A glutamate on a target helix was the most distinctive residue of this site, a charged side chain standing among alanines and a glycine. The target was the phenylpyruvate tautomerase MIF-related protein from Christensenella, and the binder was an 84-residue minibinder. Every structure and binding effect described here was computed, and nothing was measured.

Target sequence: MPYININTNKQLAPEKKQELQAKLGDLISILPGKTAEQTLIKISDGCDMYRRGFDGPLCMIEIYLYQMQAFQNKAELSGAIVALLEKDYGVPASNLYIKFEEMPIWVSNGALK

Starting binder: NDILEVPTKEEYEAIIEQIEEQIKKEENKEMKKLLKRLKKVVKKLYKKGKLKYYLLKTVVMYIENGATPEQLEGLVEKFEEKLQ

Predicted complex (target, then binder):
């Protein structure tokens, strides 16, 4: 079960949040065995976020995955997320951070994985 | 308009130029060979309408930041798989 935690200082209208979560959910299938239906997405907008020397929208995306994914799969997903945030949400690639956390143990649907 | 769509001709030509510039700069023979394979598969994907816009961002990540030969080969193989 992927968990995607999105934090941005940008204010997002509810419609933009719905679009973002739907598109991110669809993109997770770039990773073999992952589906939008399995994915939990959290969006926090209007956050107090700071990076010295950077103006404009900032965004931090944390992607938590059960087990390891191949490097090229994560790179392809990252390219898609960069493209999405840049093109549709005005977040420059220089202001977007993507982090992967790959966990050996996961609980979902009341079951230890 | 959409990141899943084929890039414009201009965007495609720009990425090919970037790969070509990286090939010219590259001194490592293994990396140069892999970059030439990357260029070839990107052209094939574009001609078949399978080159999605977002893949350009992935390519840029690899060519601008010092990917290892193993990492670049993995990307090239993944793109070659998309042709099949």
């Amino acid at each position: 079960m992927p968990y995607i935690n999105i934090n941005t200082n940008k204010q997002l209208a509810p419609e933009k949040k719905q679009e973002l979560q739907a598109k991110l959910g669809d993109l997770i299938s770039i990773l073999p065995g992952k589906t939008a239906e399995q994915t939990l997405i959290k969006i926090s907008d209007g956050c107090d976020m700071y990076r010295r020397g950077f103006d404009g929208p900032l965004c931090m995306i944390e992607i938590y995955l059960y087990q390891m994914q191949a490097f090229q799969n994560k790179a392809e997903l990252s390219g898609a997320i960069v493209a999405l945030l840049e093109k549709d949400y005005g977040v420059p690639a220089s202001n977007l951070y993507i982090k992967f956390e790959e966990m050996p143990i996961w609980v979902s649907n009341g079951a230890l994985k | 308009n959409d990141i899943l769509e084929v890039p414009t001709k201009e965007e495609y030509e720009a990425i090919i130029e970037q790969i070509e510039e990286q090939i010219k700069k590259e001194e490592n023979k293994e990396m140069k060979k892999l970059l030439k394979r990357l260029k070839k598969v990107v052209k094939k994907l574009y001609k078949k309408g399978k080159l999605k816009y977002y893949l350009l961002k992935t390519v840029v990540m690899y060519i601008e930041n010092g990917a290892t030969p193993e990492q670049l080969e993995g990307l090239v193989e993944k793109f070659e798989e998309k042709l099949q």

That glutamate, E76, lay against binder residues Y54, L55 and T58, accepted a hydrogen bond from Y54, and formed salt bridges with K78 and K82 of binder helix 4. Binder helix 3 ran over the target's small A75, G79, A80 and A83, with its K57 reaching target E86. From a loop near the binder's N terminus, I3 sat against a largely nonpolar patch around target L27 and L84.

The first mutant combined M61E, Q71P and K78I, and its predicted affinity was far lower than that of the start. Binder M61 had covered target S78, G79 and V82, binder Q71 had rested on target F71, and binder K78 had bonded to target N73 and E76. The mutant could not be placed reliably on the target. A carboxylate on a mostly nonpolar surface and a proline in a helix were both plausible causes.

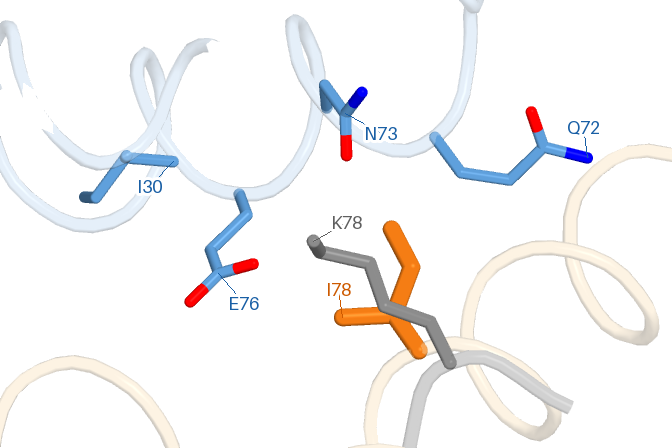
Binder K78I near target Q72, N73 and E76, with the old side chain gray, the new one orange and target residues blue. Only one of the repeated predictions is pictured each time, with dashes for its possible hydrogen bonds; the text follows the consensus of the predictions, so the two can differ.

T58V, M61L and K78L together left predicted affinity about the same, and the start was retained. Binder V58 lacked threonine's hydrogen bond to the backbone of target A75, and binder L61 reached only target S78. Binder L78 gave up lysine's polar bonds but still lay against target Q72 and E76. Either the lost contacts were worth little, or gains and losses offset each other.

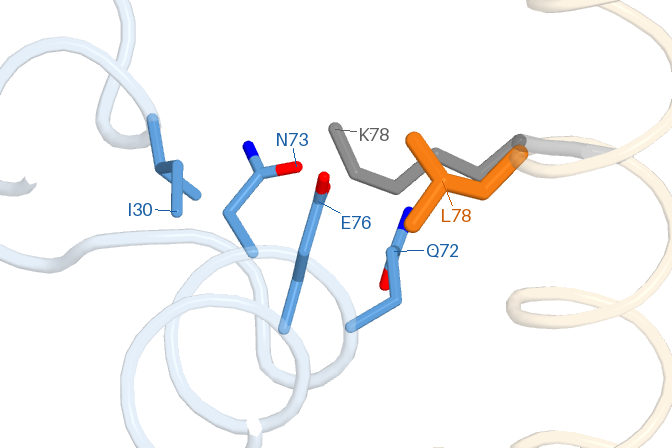
Binder K78L beside target Q72, N73 and E76.

The calculation strongly disfavored the combination of N1S, K57S and L75F. Binder K57 had stretched across target G79, V82 and A83 to form a salt bridge with E86, whereas serine reached only G79. Binder Y54, T58 and M61 also lost some packing. Binder positions 1 and 75 only grazed the target before and after, so the shortened side chain at 57 was the likeliest cause, though it was not isolated.

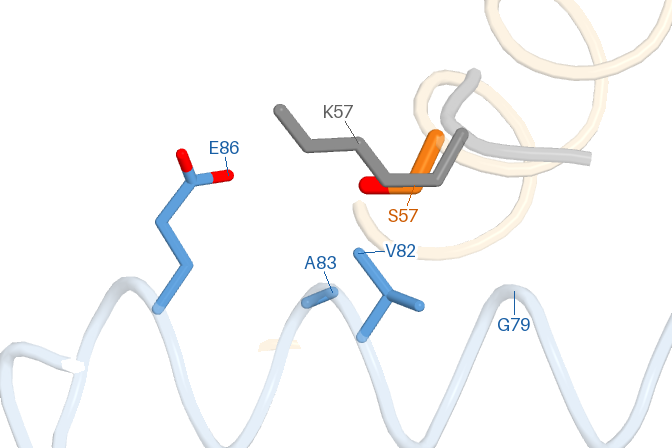
Binder K57S with target G79, V82, A83 and E86.

T58V alone made no appreciable difference to predicted affinity and was not kept. Valine resembles threonine in shape but has no hydroxyl. It stayed against target E76 while losing both the hydrogen bond and the packing with target A75, and binder K57 and M61 lost touch with target V82. The hydrogen bond thus appeared dispensable here, perhaps because it only repaid the cost of taking a hydroxyl out of water.

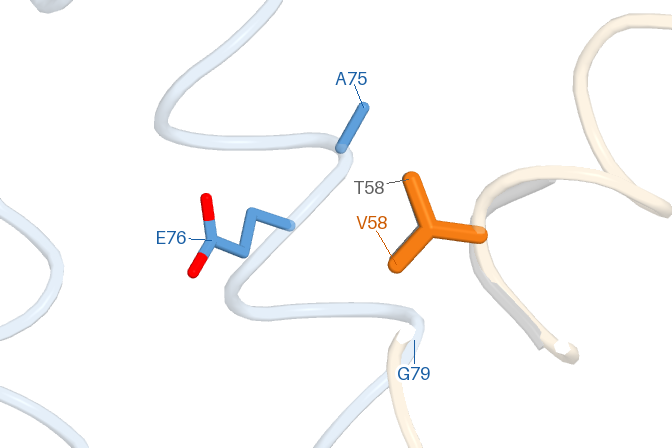
Binder T58V beside target A75, E76 and G79.

With K57E, Q71E and K82M, predicted affinity was much lower. Binder E57 still covered target G79, V82 and A83, but it put a negative charge beside target E86. Binder M82 could not replace the salt bridge to target E76, while binder E71 remained on target F71. Since the packing largely survived, electrostatics offered the simplest explanation: every substitution made the binder more negative opposite a helix bearing glutamates.

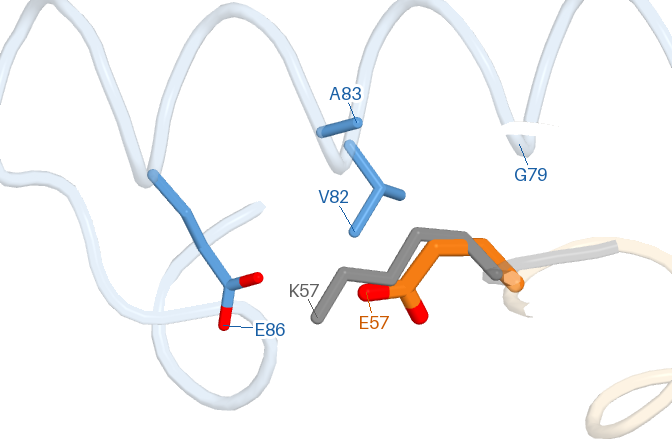
Binder K57E facing target G79, V82, A83 and E86.

D2S was about neutral in the calculation, so the start remained the best design so far. The binder's aspartate had brushed target K87, and the serine brushed target K87 and D88. Neither made a firm interaction, as suited a position on the rim of the interface.

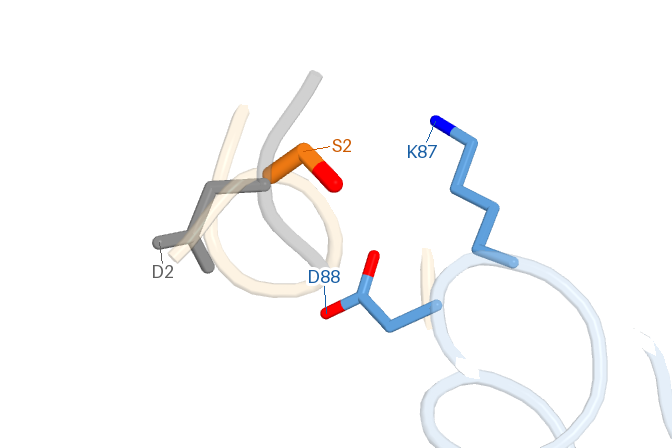
Binder D2S near target K87 and D88.

A mutant carrying N1W, I3W and K78H was expected to reduce affinity sharply. Binder I3 had fitted among target L27, A80, A83, L84 and K87, while binder N1 had been peripheral. No dependable arrangement of the complex emerged. Tryptophan may have been too bulky for the isoleucine's place, although the other tryptophan or the replacement of the lysine facing target E76 could also have contributed.

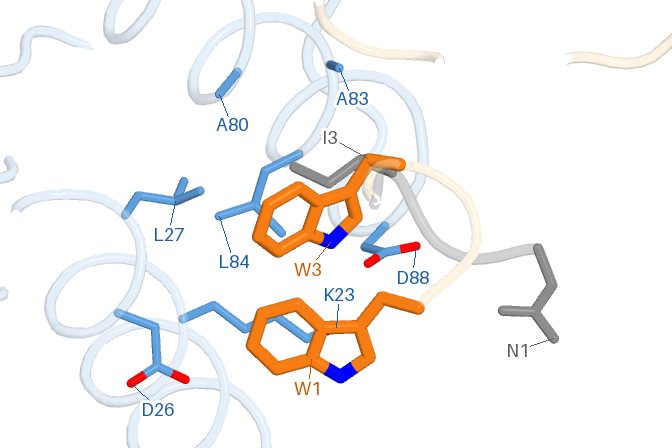
Binder I3W and N1W with target L27, A80, A83, L84 and D88.

Predicted affinity was far lower for I3F, K57F and M61N together. These substitutions altered the binder's contact with the patch around target L27, removed its salt bridge to target E86, and replaced the methionine over target G79 and V82 with a short polar amide. The modelled binding mode was too uncertain to show what the new side chains did, so no single substitution could be blamed.

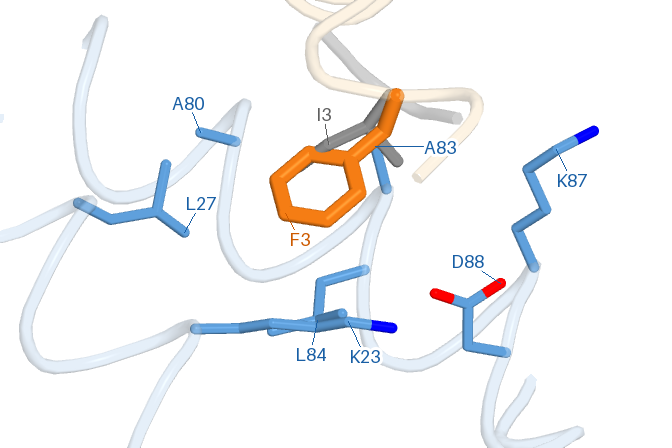
Binder I3F among target L27, A80, A83, L84 and K87.

The single substitution K57A was disfavored by the calculation. Alanine kept contact with target G79 but fell short of V82, A83 and E86. Nearby, binder Y54 came away from target G79, and binder T58 lost its hydrogen bond to target A75. This mutant isolated position 57 and suggested that reach across the target helix, a partner for E86, or both were useful there.

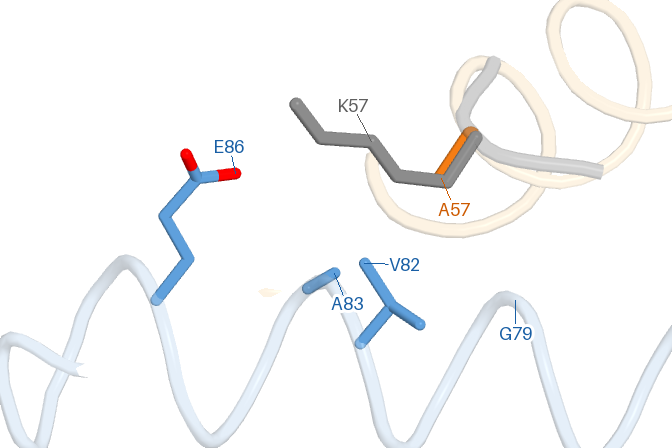
Binder K57A opposite target G79, V82, A83 and E86.

Pairing Y53I with G74W gave a much lower predicted affinity. Binder Y53 had leaned on target A83 and K87, and binder G74 had only skimmed target Q72. The mutant had no trustworthy placement from which to read new contacts. Losing the aromatic ring may have mattered, or a tryptophan may have crowded the interface where glycine had needed almost no room.

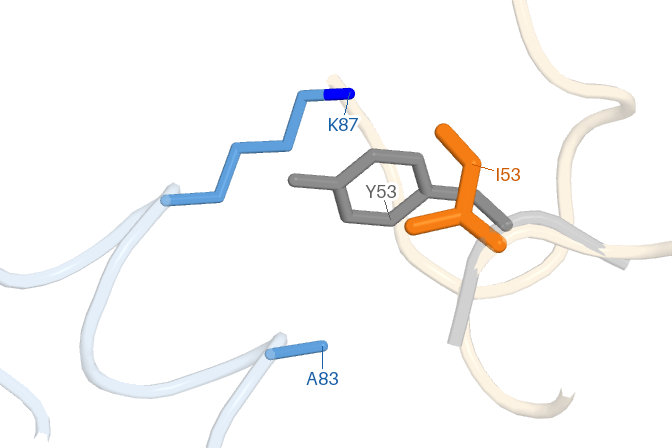
Binder Y53I near target A83 and K87, with the mutant overlaid on the earlier design's pose.

T58M with Y62F was expected to reduce affinity. Binder M58 still touched target A75 and E76 but made no hydrogen bond, and binder F62 kept the tyrosine's contacts with target F71 and A75. Binder K57 and M61 lost some packing. T58V had caused similar losses without penalty, so the contacts did not explain this result; methionine's bulk and the missing tyrosine hydroxyl both remained candidates.

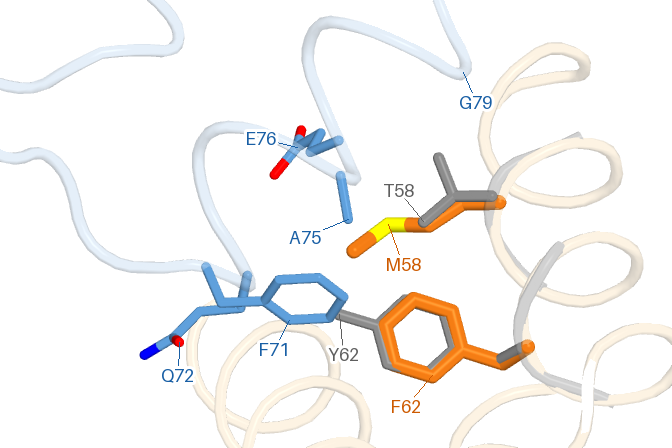
Binder T58M and Y62F with target F71, A75 and E76.

The calculation disfavored Y54W combined with Y62I. Binder W54 preserved the hydrogen bond to target E76 and the contact with A80, but no longer lay against target I30 or G79. Binder I62 held target F71 and lost A75, while binder M61 lost target V82. The original tyrosines apparently covered this shallow surface better, though their separate contributions were unresolved.

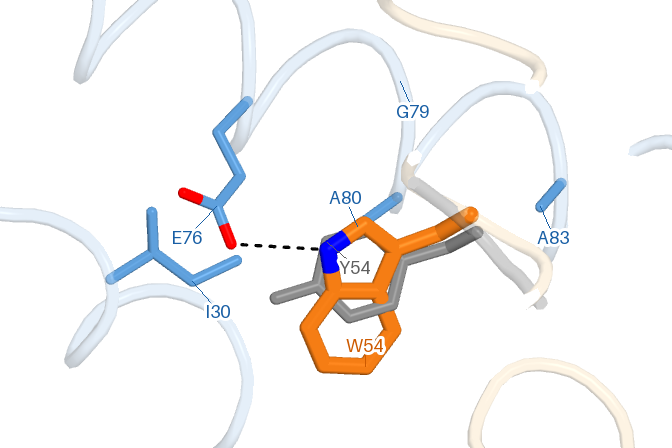
Binder Y54W beside target I30, E76, G79 and A80.

For I3E alone, predicted affinity was far lower. The isoleucine had nestled against target L27, A80, A83, L84 and K87, and with glutamate in its place no convincing complex was found. Burying a carboxylate among leucines and alanines costs its hydration and returns little. The result suggested that this loop residue served as a hydrophobic anchor.

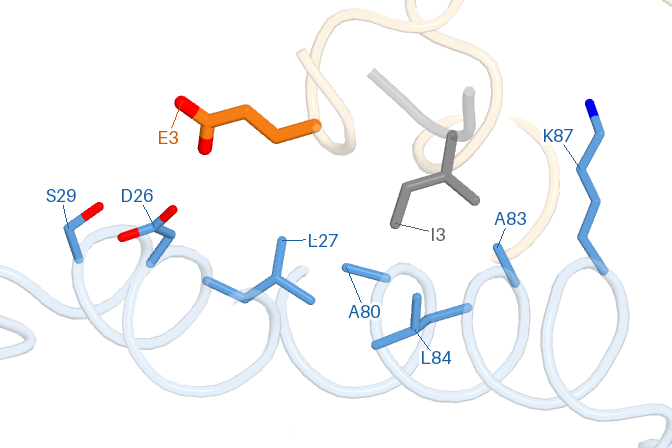
Binder I3E near target L27, A80, A83 and L84, with the mutant superimposed on the earlier design's pose.

N1S, Q18E and K57Y together were expected to enhance affinity, and this mutant became the best design so far. Binder Y57 covered target G79, V82 and A83 as lysine had, and exchanged the salt bridge to E86 for a hydrogen bond. Binder S1 gained a hydrogen bond to target D88, binder E18 made no lasting target contact, and binder Y53 lost target A83. A flat ring plausibly suited the surface left open by glycine and alanine, with its hydroxyl serving the glutamate beyond, but the credit belonged to the substitutions as a set.

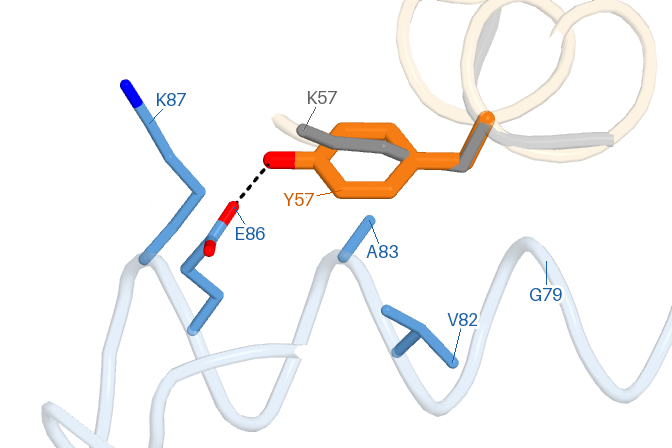
Binder K57Y over target G79, V82, A83 and E86.

On that new background, D2S with V60R gave a higher predicted affinity, and both were carried forward. Binder S2 lightly touched target K87 and D88, where the aspartate had made no persistent contact, and binder position 60 had no stable contact with the target in either form. The contacts therefore explained little. Both substitutions made the binder more positive, which may have suited target E86 and D88 at a distance, although D2S alone had been neutral in the starting design.

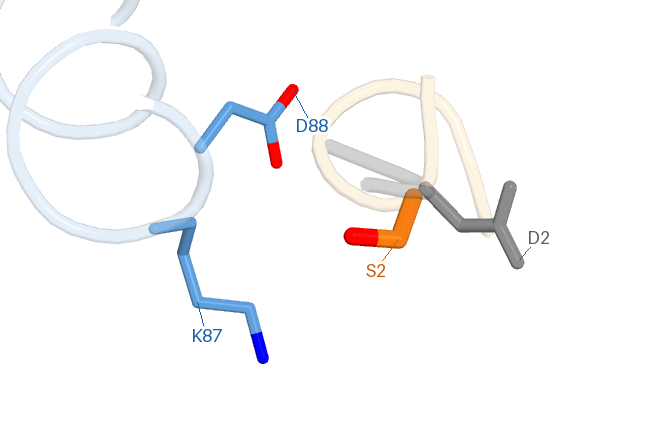
Binder D2S alongside target K87 and D88.

K78L was favored by the calculation and joined the best design so far. Leucine gave up the hydrogen bond to target N73 and the salt bridge to target E76, yet kept the packing on Q72 and E76. Binder T58 recovered the hydrogen bond to the backbone of target A75 that it had made at the start. With binder K82 available to pair with the glutamate, a lysine at 78 may have cost more in desolvation than it returned. The same substitution had appeared earlier in a neutral mutant, where its companions or the different background may have hidden its effect.

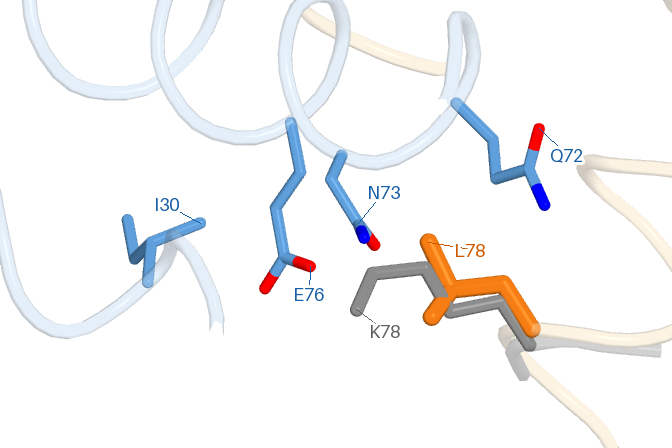
Binder K78L with target I30, Q72, N73 and E76.

Introducing Y53K, Y57R and L75F made predicted affinity much lower. Binder K53 lost the tyrosine's contact with target K87, possibly through repulsion between the lysines. Binder R57 formed a salt bridge with target E86 and touched V82, but left G79 and A83 uncovered. Binder T58 and M61 also lost contacts, while binder F75 stayed marginal. A salt bridge to E86 was apparently not enough to offset the accompanying losses.

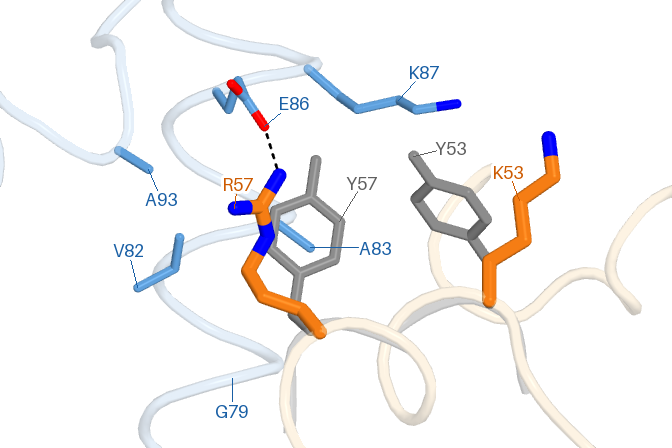
Binder Y57R and Y53K with target G79, V82, A83, E86 and K87.

G74S was expected to reduce affinity and was not retained. The binder's glycine had scarcely reached target Q72, whereas serine sat against it, so the contacts showed no loss to account for the outcome. One possibility was that binder helix 4 passed too close to the target to accommodate a side chain comfortably, which would also fit the earlier mutant containing G74W.

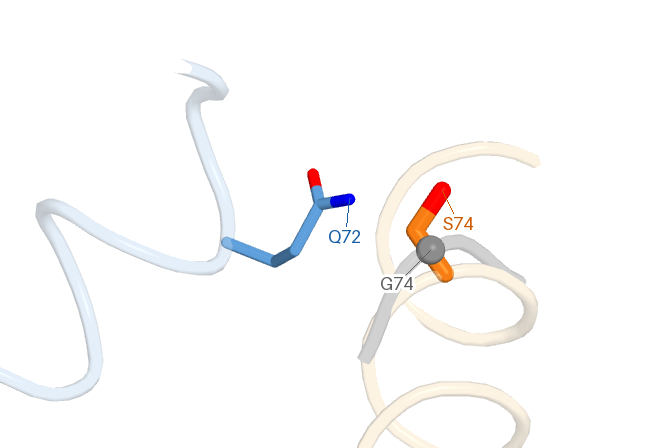
Binder G74S next to target Q72.

With L78N, predicted affinity was lower, and the leucine stayed. Asparagine formed a hydrogen bond to target E76 but gave up the packing on Q72 and E76, and binder T58 again lost its bond to target A75. Both lysine and asparagine had offered polar bonds here, yet leucine was preferred to each, probably because it fitted against the nonpolar stems of those target side chains.

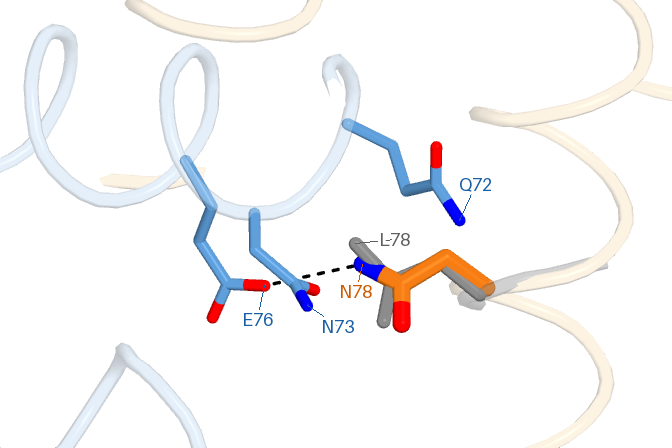
Binder L78N beside target Q72, N73 and E76.

The best design overall carried N1S, D2S, Q18E, K57Y, V60R and K78L. Its predicted affinity was far higher than that of the start, and its interface was modelled with confidence.

Final binder: SSILEVPTKEEYEAIIEEIEEQIKKEENKEMKKLLKRLKKVVKKLYKKGKLKYYLLYTVRMYIENGATPEQLEGLVELFEEKLQ

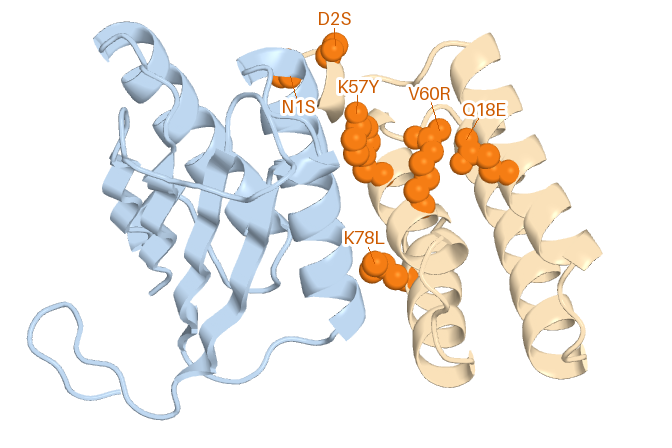
The final complex, with the target pale blue, the binder pale orange and the side chains that differ from the start as orange spheres.

Taken together, the predictions favored a binder that covered the target helix closely and met its acidic residues with well-placed polar groups. At binder position 3 they favored isoleucine against the patch around target L27 and L84. Along helix 3, the preferred design had tyrosines at 53, 54 and 62 and methionine at 61, although these were varied only in combinations. Position 57 called for a side chain that spanned target G79, V82 and A83 and offered a hydrogen bond donor to E86, as lysine did at the start and tyrosine did in the best design. Position 58 accepted threonine or valine. On helix 4, the predictions favored glycine at 74 and leucine at 78, with binder K82 left to pair with target E76.

They disfavored a negative charge at binder position 3, truncation at 57, serine at 74 and asparagine at 78. Mutants that included aromatic bulk at 3, an acid facing target E86 or a proline in helix 4 also fared poorly in the calculation. At binder positions 57 and 78, a salt bridge or hydrogen bond did not appear to compensate for the loss of close packing.